Reading the interface between a nanobody and a bacterial toxin 50 domain

A glycine in a short loop between a helix and a strand sat at the middle of this site, its backbone open to an approaching binder. The target was a bacterial toxin 50 domain-containing protein, possibly just one domain of it, and the binder was a nanobody. All structures here were computed, and each outcome reflects a model's judgment of the predicted interface rather than a measurement.

Target sequence: MIGARISNKQLRHIKDRQEWIQRGQGSYMESMDDAQKVLDAMHSGDANILGRTKQGHLVVEYDGVTGFNNNPVAGFTDQSTNVFMIKGTAKPSVVPTSPTWKQQ

Starting nanobody: QVQLVESGGGLVQAGGSLRLSCAASGSISSFDLMGWYRQAPGKQRELVAVILSDGTTVYADSVEGRSTISSDNAKNTVYLQLSSLKPEDTAVYYCNAKKRRRGGGRGADNYWGQGTQVTVSS

In silico complex, binder last:
Amino acid sequence: MIGARISNKQLRHIKDRQEWIQRGQGSYMESMDDAQKVLDAMHSGDANILGRTKQGHLVVEYDGVTGFNNNPVAGFTDQSTNVFMIKGTAKPSVVPTSPTWKQQ
Amino acid sequence: QVQLVESGGGLVQAGGSLRLSCAASGSISSFDLMGWYRQAPGKQRELVAVILSDGTTVYADSVEGRSTISSDNAKNTVYLQLSSLKPEDTAVYYCNAKKRRRGGGRGADNYWGQGTQVTVSS
């Protein structure tokens, strides 16, 4: 049961927040509002559902929000994406991921 | 002009079971996913279960272990079997289908049914 409100853990994934910098400047969204929009779209059925990661995180696609994927091992920095993992259950956060993400 | 029609809702006692059906007016193999969402009065609509075109199923945590989604391509129908029903499962259940637009980045076309009421009494 994925909660309706984005948790404060989301700050780890908001650009230029101290929490994001301290976590190593990974994948990010530009605002908490953008994360909330993705979560709302997941709940309402406006987001497309692509599958789950091996860890069980729901993966969605929503064209109303652009996030940014950072994966330096794969050579991606600030890669625009409309694909997001929903991490957590009661206290969810939204983490951008590869725009070409595929169910394993 | 795809139409989705739900059926199988009704009144059931707690602990009971229902099978919901969603009949599509066109071939369901043309969709990237089909599934079920529900909305209780005064609450946000929420995911229940979806089945992807490759057969992968995704369940909300609230119904995992108590629901099974399946499809019958020959009948253009998707089913949701609900068991061990609880009063908190009371909601209008909506069938949904999505078809990703070709050409990238434009999202998906969304199709919704009219809904079928499920009421679980204690």

Numbering runs sequentially along each chain, not by an antibody scheme. At the start, the nanobody's framework and CDR3 gathered around that glycine, target G45, while CDR2 lay against the strand that follows it.

1. V58S, in CDR2, made predicted affinity fall sharply. The valine had rested against target I49, G51, R52 and L58, whereas with serine the model could not place the nanobody reliably. A small polar side chain was probably a poor cover for this largely nonpolar patch.

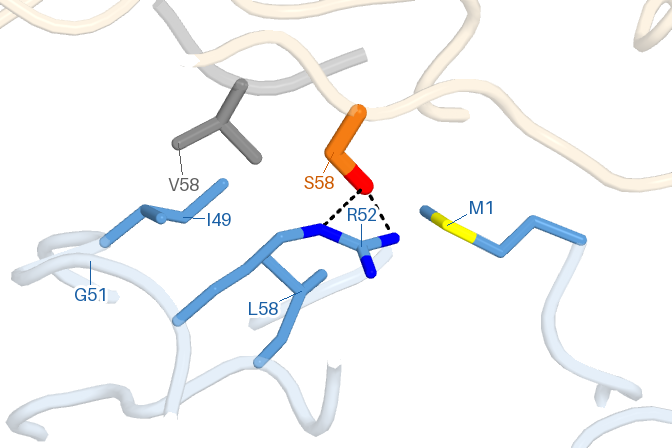
V58S, with the old side chain in gray, the new one in orange, and target residues including I49, G51, R52 and L58 in blue. Throughout, dashed lines are the polar contacts of just the one model drawn; only those that persist from model to model count as bonds in the text.

2. K98H and N110T, both in CDR3, together scored far below the start. Binder K98 and N110 had each hydrogen-bonded to the backbone of target G45, and the lysine had also lain along target A47 and N48. No dependable pose emerged, and the loss could not be assigned to either swap.

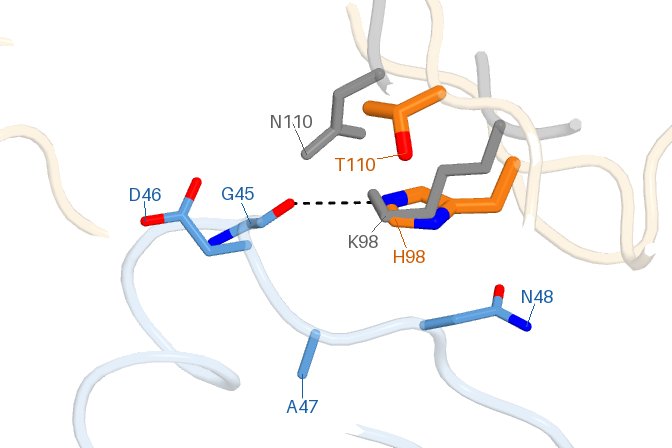
K98H and N110T near target G45, D46, A47 and N48.

3. With A108S, in CDR3, predicted affinity rose sharply. The alanine had made no lasting contact, but the serine hydrogen-bonded to target N48, plausibly because it added a hydroxyl with little extra bulk. Binder L33 also settled against target N48 and binder L52 against target L50, although binder D61 lost its bond to target M1. This became the best design so far.

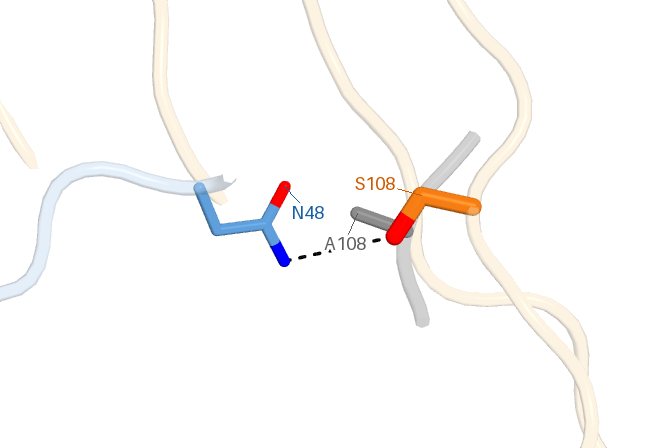
A108S beside target N48.

4. L52Y and V58R, both in CDR2, left the nanobody far less likely to bind, by the model. Binder L52 had contacted target L50, and binder V58 had covered target I49 and G51. With two larger, more polar side chains, no trustworthy pose was found. Crowding or a charge on a greasy surface may have been responsible.

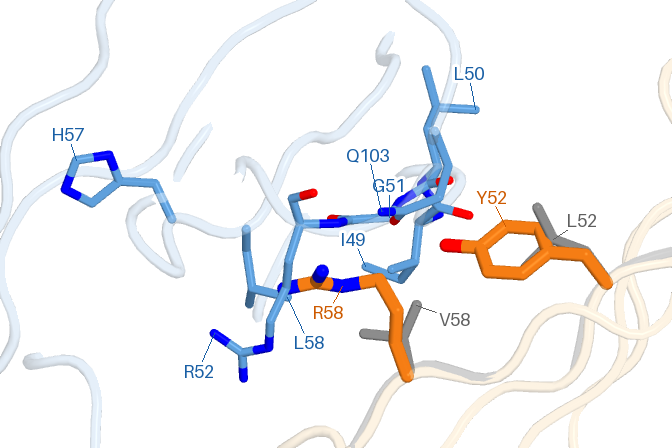
V58R and L52Y laid onto the earlier pose, near target I49, L50, G51, R52 and L58.

5. L52F in CDR2 with R100F in CDR3 was expected to hurt badly. The nanobody docked differently, with its F52 on target R52 and L58 instead of L50. Binder R100 had formed a salt bridge with target E61, while F100 lay on target I49, L50, G51 and Q103. The new aromatic packing apparently did not make up for the arrangement it replaced.

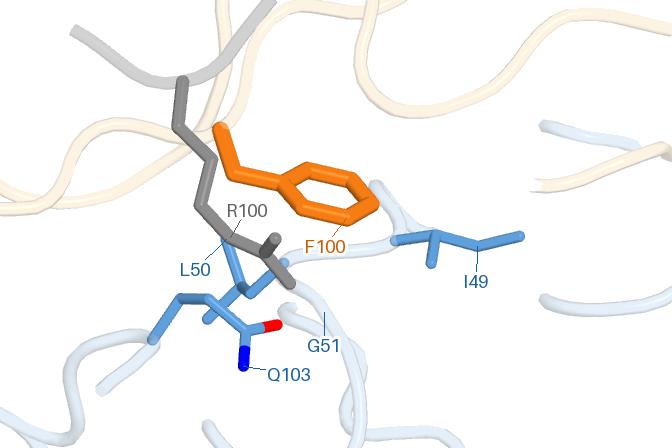
R100F, with the old binder laid onto the new pose, near target I49, L50, G51 and Q103.

6. L33V in CDR1 with S108P in CDR3 scored below the best design so far. The shorter valine only grazed target N48 and I49, and binder L47 came off target I49. Proline still leaned on target N48 but had no hydroxyl to keep the hydrogen bond, a likely cost, though the swaps were not separated.

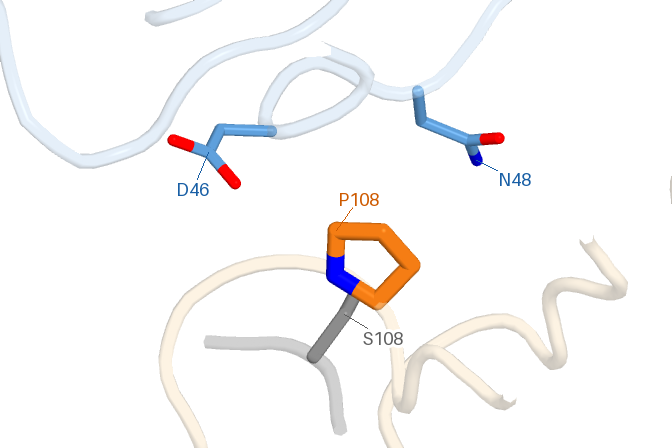
S108P beside target D46 and N48.

7. Predicted affinity fell with N110T alone. The CDR3 asparagine had hydrogen-bonded to target D46 and the backbone of target G45, whereas threonine hardly reached G45. Its shorter, branched side chain seemed unable to put a polar group where the amide had been.

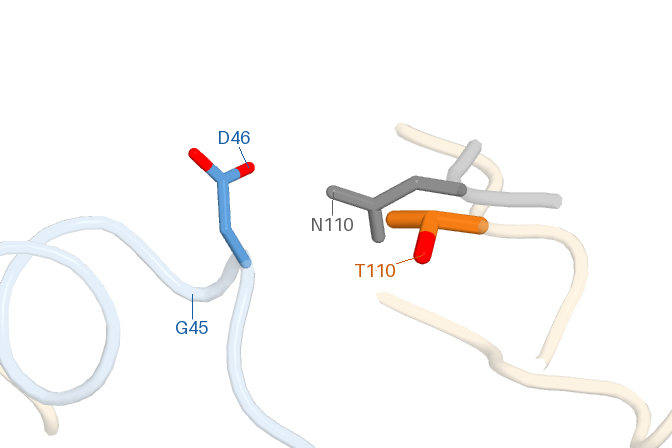
N110T near target G45 and D46.

8. N96D and G107D, both in CDR3, left predicted affinity about level. Binder position 96 only brushed target G45 with either residue. The backbone of binder G107 had hydrogen-bonded to target D63, and the aspartate instead put a negative charge near that acid. This looked unfavorable, so the contacts did not explain the even result. Neither swap was kept.

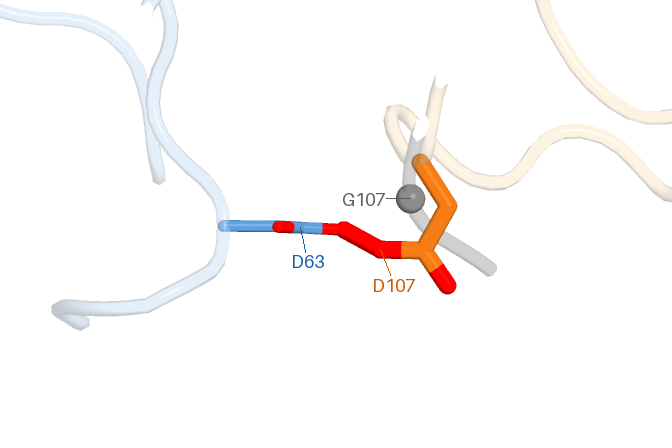
G107D beside target D63.

9. K98H paired with R100N, in CDR3, scored far below the best design so far. Histidine preserved the lysine's bond to the target G45 backbone and its contact with target N48. Asparagine lost the salt bridge to target E61 and scarcely met N48, and binder L47 left target I49. The missing charge pair was the more obvious suspect, though it was not tested alone.

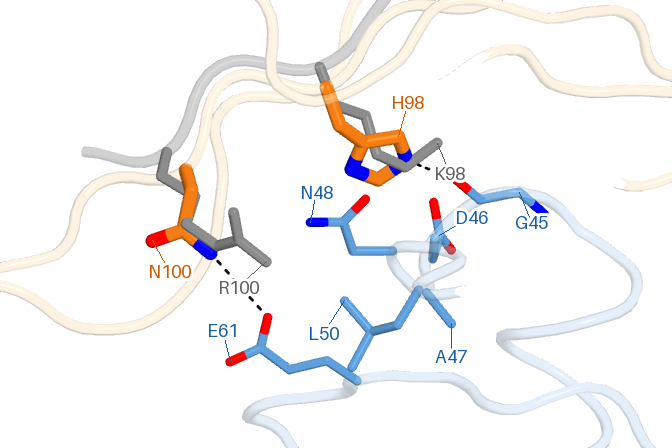
K98H and R100N near target G45, N48, L50 and E61.

10. D32N in CDR1 with N110T in CDR3 was less likely to bind, by the model. Binder position 32 made no steady contact before or after. Threonine again gave up the bonds to target G45 and D46, and binder L33 slipped off target N48. The result resembled that of N110T alone.

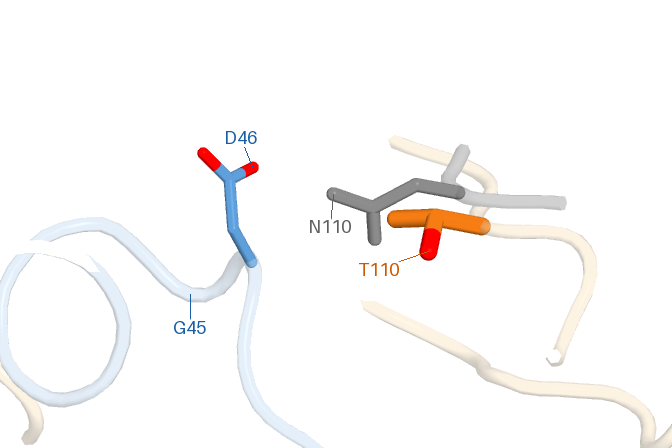
N110T near target G45 and D46.

11. Combining L33M in CDR1 with N110T also lowered predicted affinity. Methionine stretched to target I49 while keeping the leucine's contact with target N48, but the threonine lost its hold on the target loop. Any benefit from the extra packing was apparently too small to offset that.

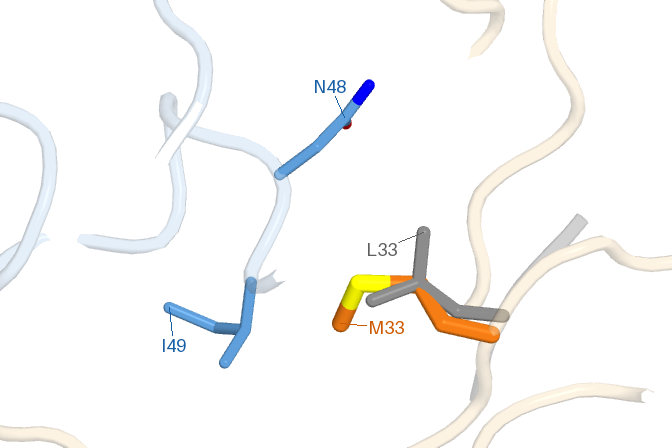
L33M beside target N48 and I49.

12. D32S and L33S, neighbors in CDR1, raised predicted affinity. Neither serine made a steady contact, and the leucine's packing against target N48 disappeared, so the contacts did not account for the gain. Shedding bulk or a negative charge may have eased the approach. Both swaps joined A108S in the best design so far.

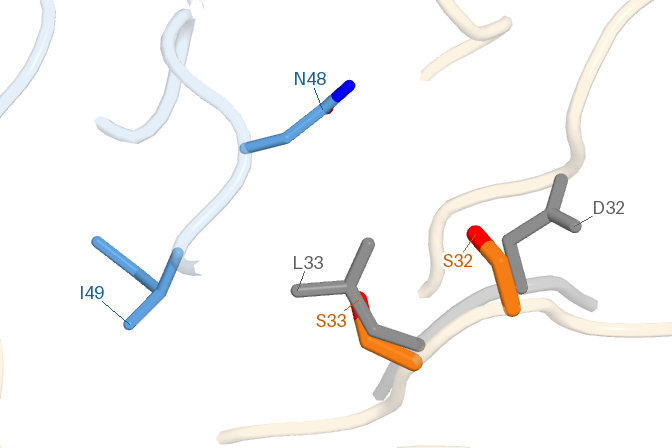
L33S and D32S near target N48 and I49.

13. K98Q, in CDR3, was expected to hurt badly. Glutamine still lay against target N48, but it bonded to the backbone of target A47 in place of G45. Binder S108 lost its bond to target N48, and binder L47 its contact with target I49. Letting go of G45 may have unsettled the surrounding interface.

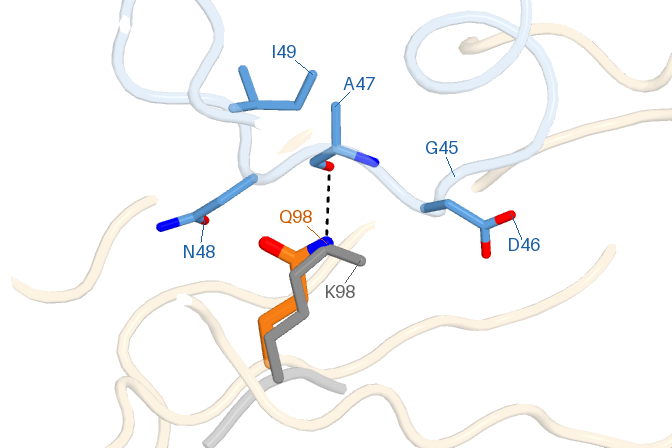
K98Q near target G45, A47, N48 and I49.

14. G107I with S108D, in CDR3, scored about the same as the best design so far. Isoleucine pressed against target D63 where glycine had made a backbone hydrogen bond, and aspartate kept the bond to target N48. Binder N110 regained a bond to target G45, while binder R100 lost its salt bridge with target E61. Gains and losses perhaps cancelled, and the pair was not carried forward.

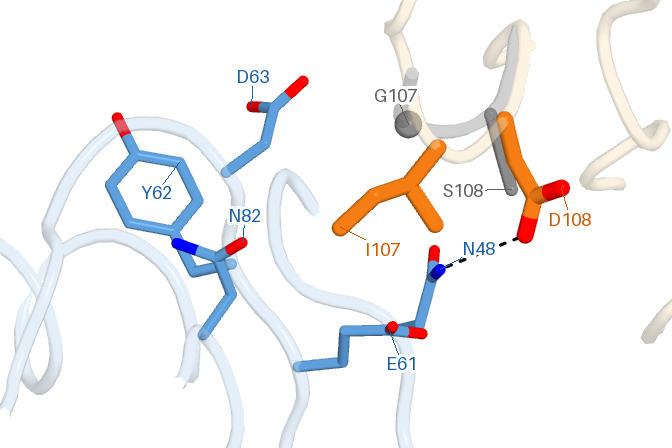
G107I and S108D near target N48, E61 and D63.

15. Predicted affinity dropped steeply with N96S and K98L in CDR3. Serine gave up only a faint contact with target G45. Leucine stayed against target N48, but its side chain could not hydrogen-bond to the G45 backbone, which was probably the larger loss. Binder L47 and L52 also left target L58 and L50, respectively, although binder E46 gained a backbone bond with target H43.

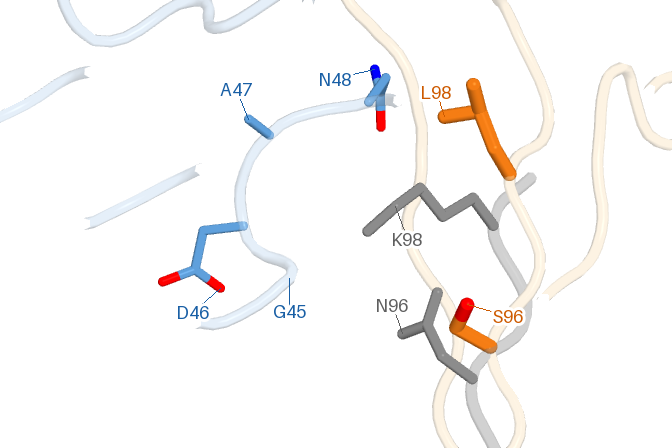
K98L and N96S near target G45, D46, A47 and N48.

16. D54S in CDR2 with K98H in CDR3 scored above the best design so far. Serine just brushed target Q103, where aspartate had made no steady contact. Histidine bonded to the backbones of both target G45 and A47 and packed against A47 and N48. The pose shifted: binder S32 and S33 now hydrogen-bonded to target N48, and binder R45 paired with target D46, while some framework packing on target H43, S44 and I49 was lost. Both swaps were kept. Since K98H had fared poorly in other company, any benefit from it seemed to depend on context.

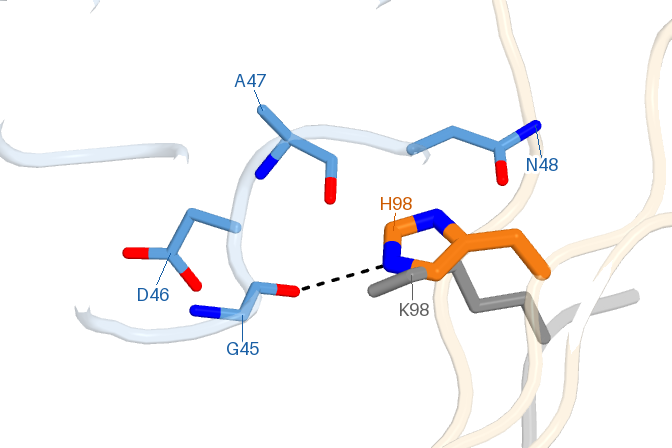
K98H near target G45, D46, A47 and N48.

17. T56H, in CDR2, made binding less likely, by the model. Threonine had hydrogen-bonded to target Q103, whereas histidine merely rested against it. Binder L47 recovered its contact with target I49, but that apparently did not repay the lost bond.

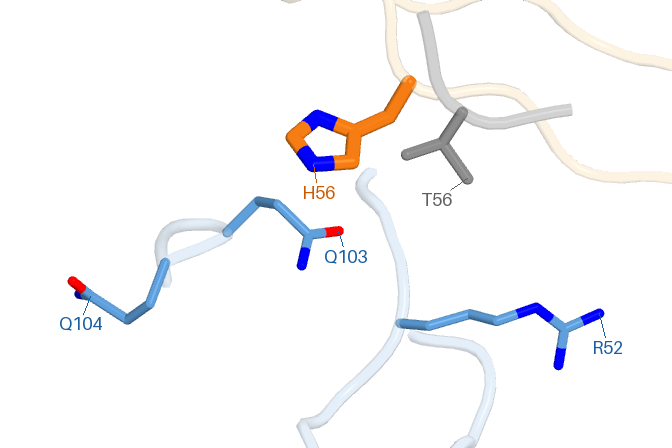
T56H near target R52, Q103 and Q104.

18. G107D, this time alone, lowered predicted affinity. The CDR3 glycine's backbone had bonded to target E61, while the aspartate sat close to the like charge of target D63. Binder L47 returned to target I49, but binder R101 lost its salt bridge to target D63, and binder G105 and S108 lost bonds to target E61 and N48, respectively. Repulsion probably mattered more here than in design 8 because CDR3 now leaned more heavily on these acids.

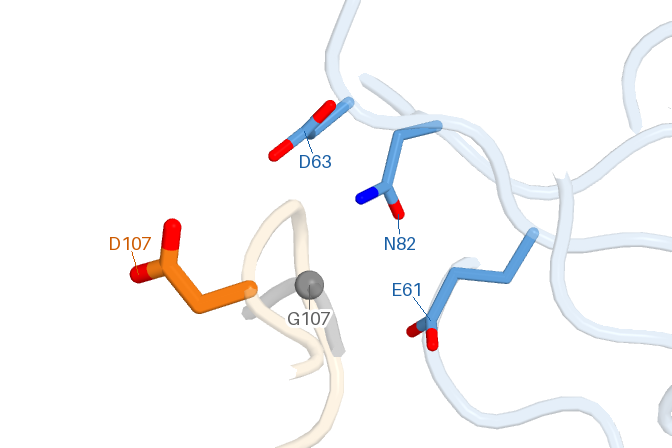
G107D near target E61, D63 and N82.

The overall best was design 16, carrying D32S, L33S, D54S, K98H and A108S. It scored far above the start, with a confidently predicted interface.

Final nanobody: QVQLVESGGGLVQAGGSLRLSCAASGSISSFSSMGWYRQAPGKQRELVAVILSSGTTVYADSVEGRSTISSDNAKNTVYLQLSSLKPEDTAVYYCNAHKRRRGGGRGSDNYWGQGTQVTVSS

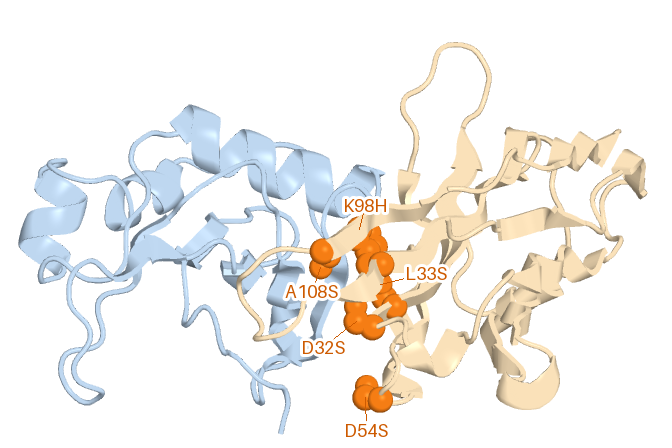
The whole final complex, with the target in pale blue, the binder in pale orange and the side chains that differ from the start as orange spheres.

Taken together, the predictions favored small hydrogen-bonding side chains around target N48, with serine at binder 108 the clearest case and serines at 32 and 33 joining it in the final pose. At binder 98 they favored a donor that reached the target G45 backbone, meaning lysine or, in the right setting, histidine. Designs with glutamine or leucine there fared much worse. Binder Y37 and W112 supplied aromatic cover for target S44 and G45, though neither was varied.

On the target's nonpolar strand surface around I49 and L58, the model preferred the modest aliphatic side chains of binder L52 and V58, and beside target Q103 it preferred threonine at binder 56. The acidic target E61 and D63 were met by binder R100 and R101, with glycine at 107 offering its backbone. The predictions argued against polar residues at binder 58, designs with aromatics at 52 or without arginine at 100, threonine in place of N110, and an acid at 107 in the final pose.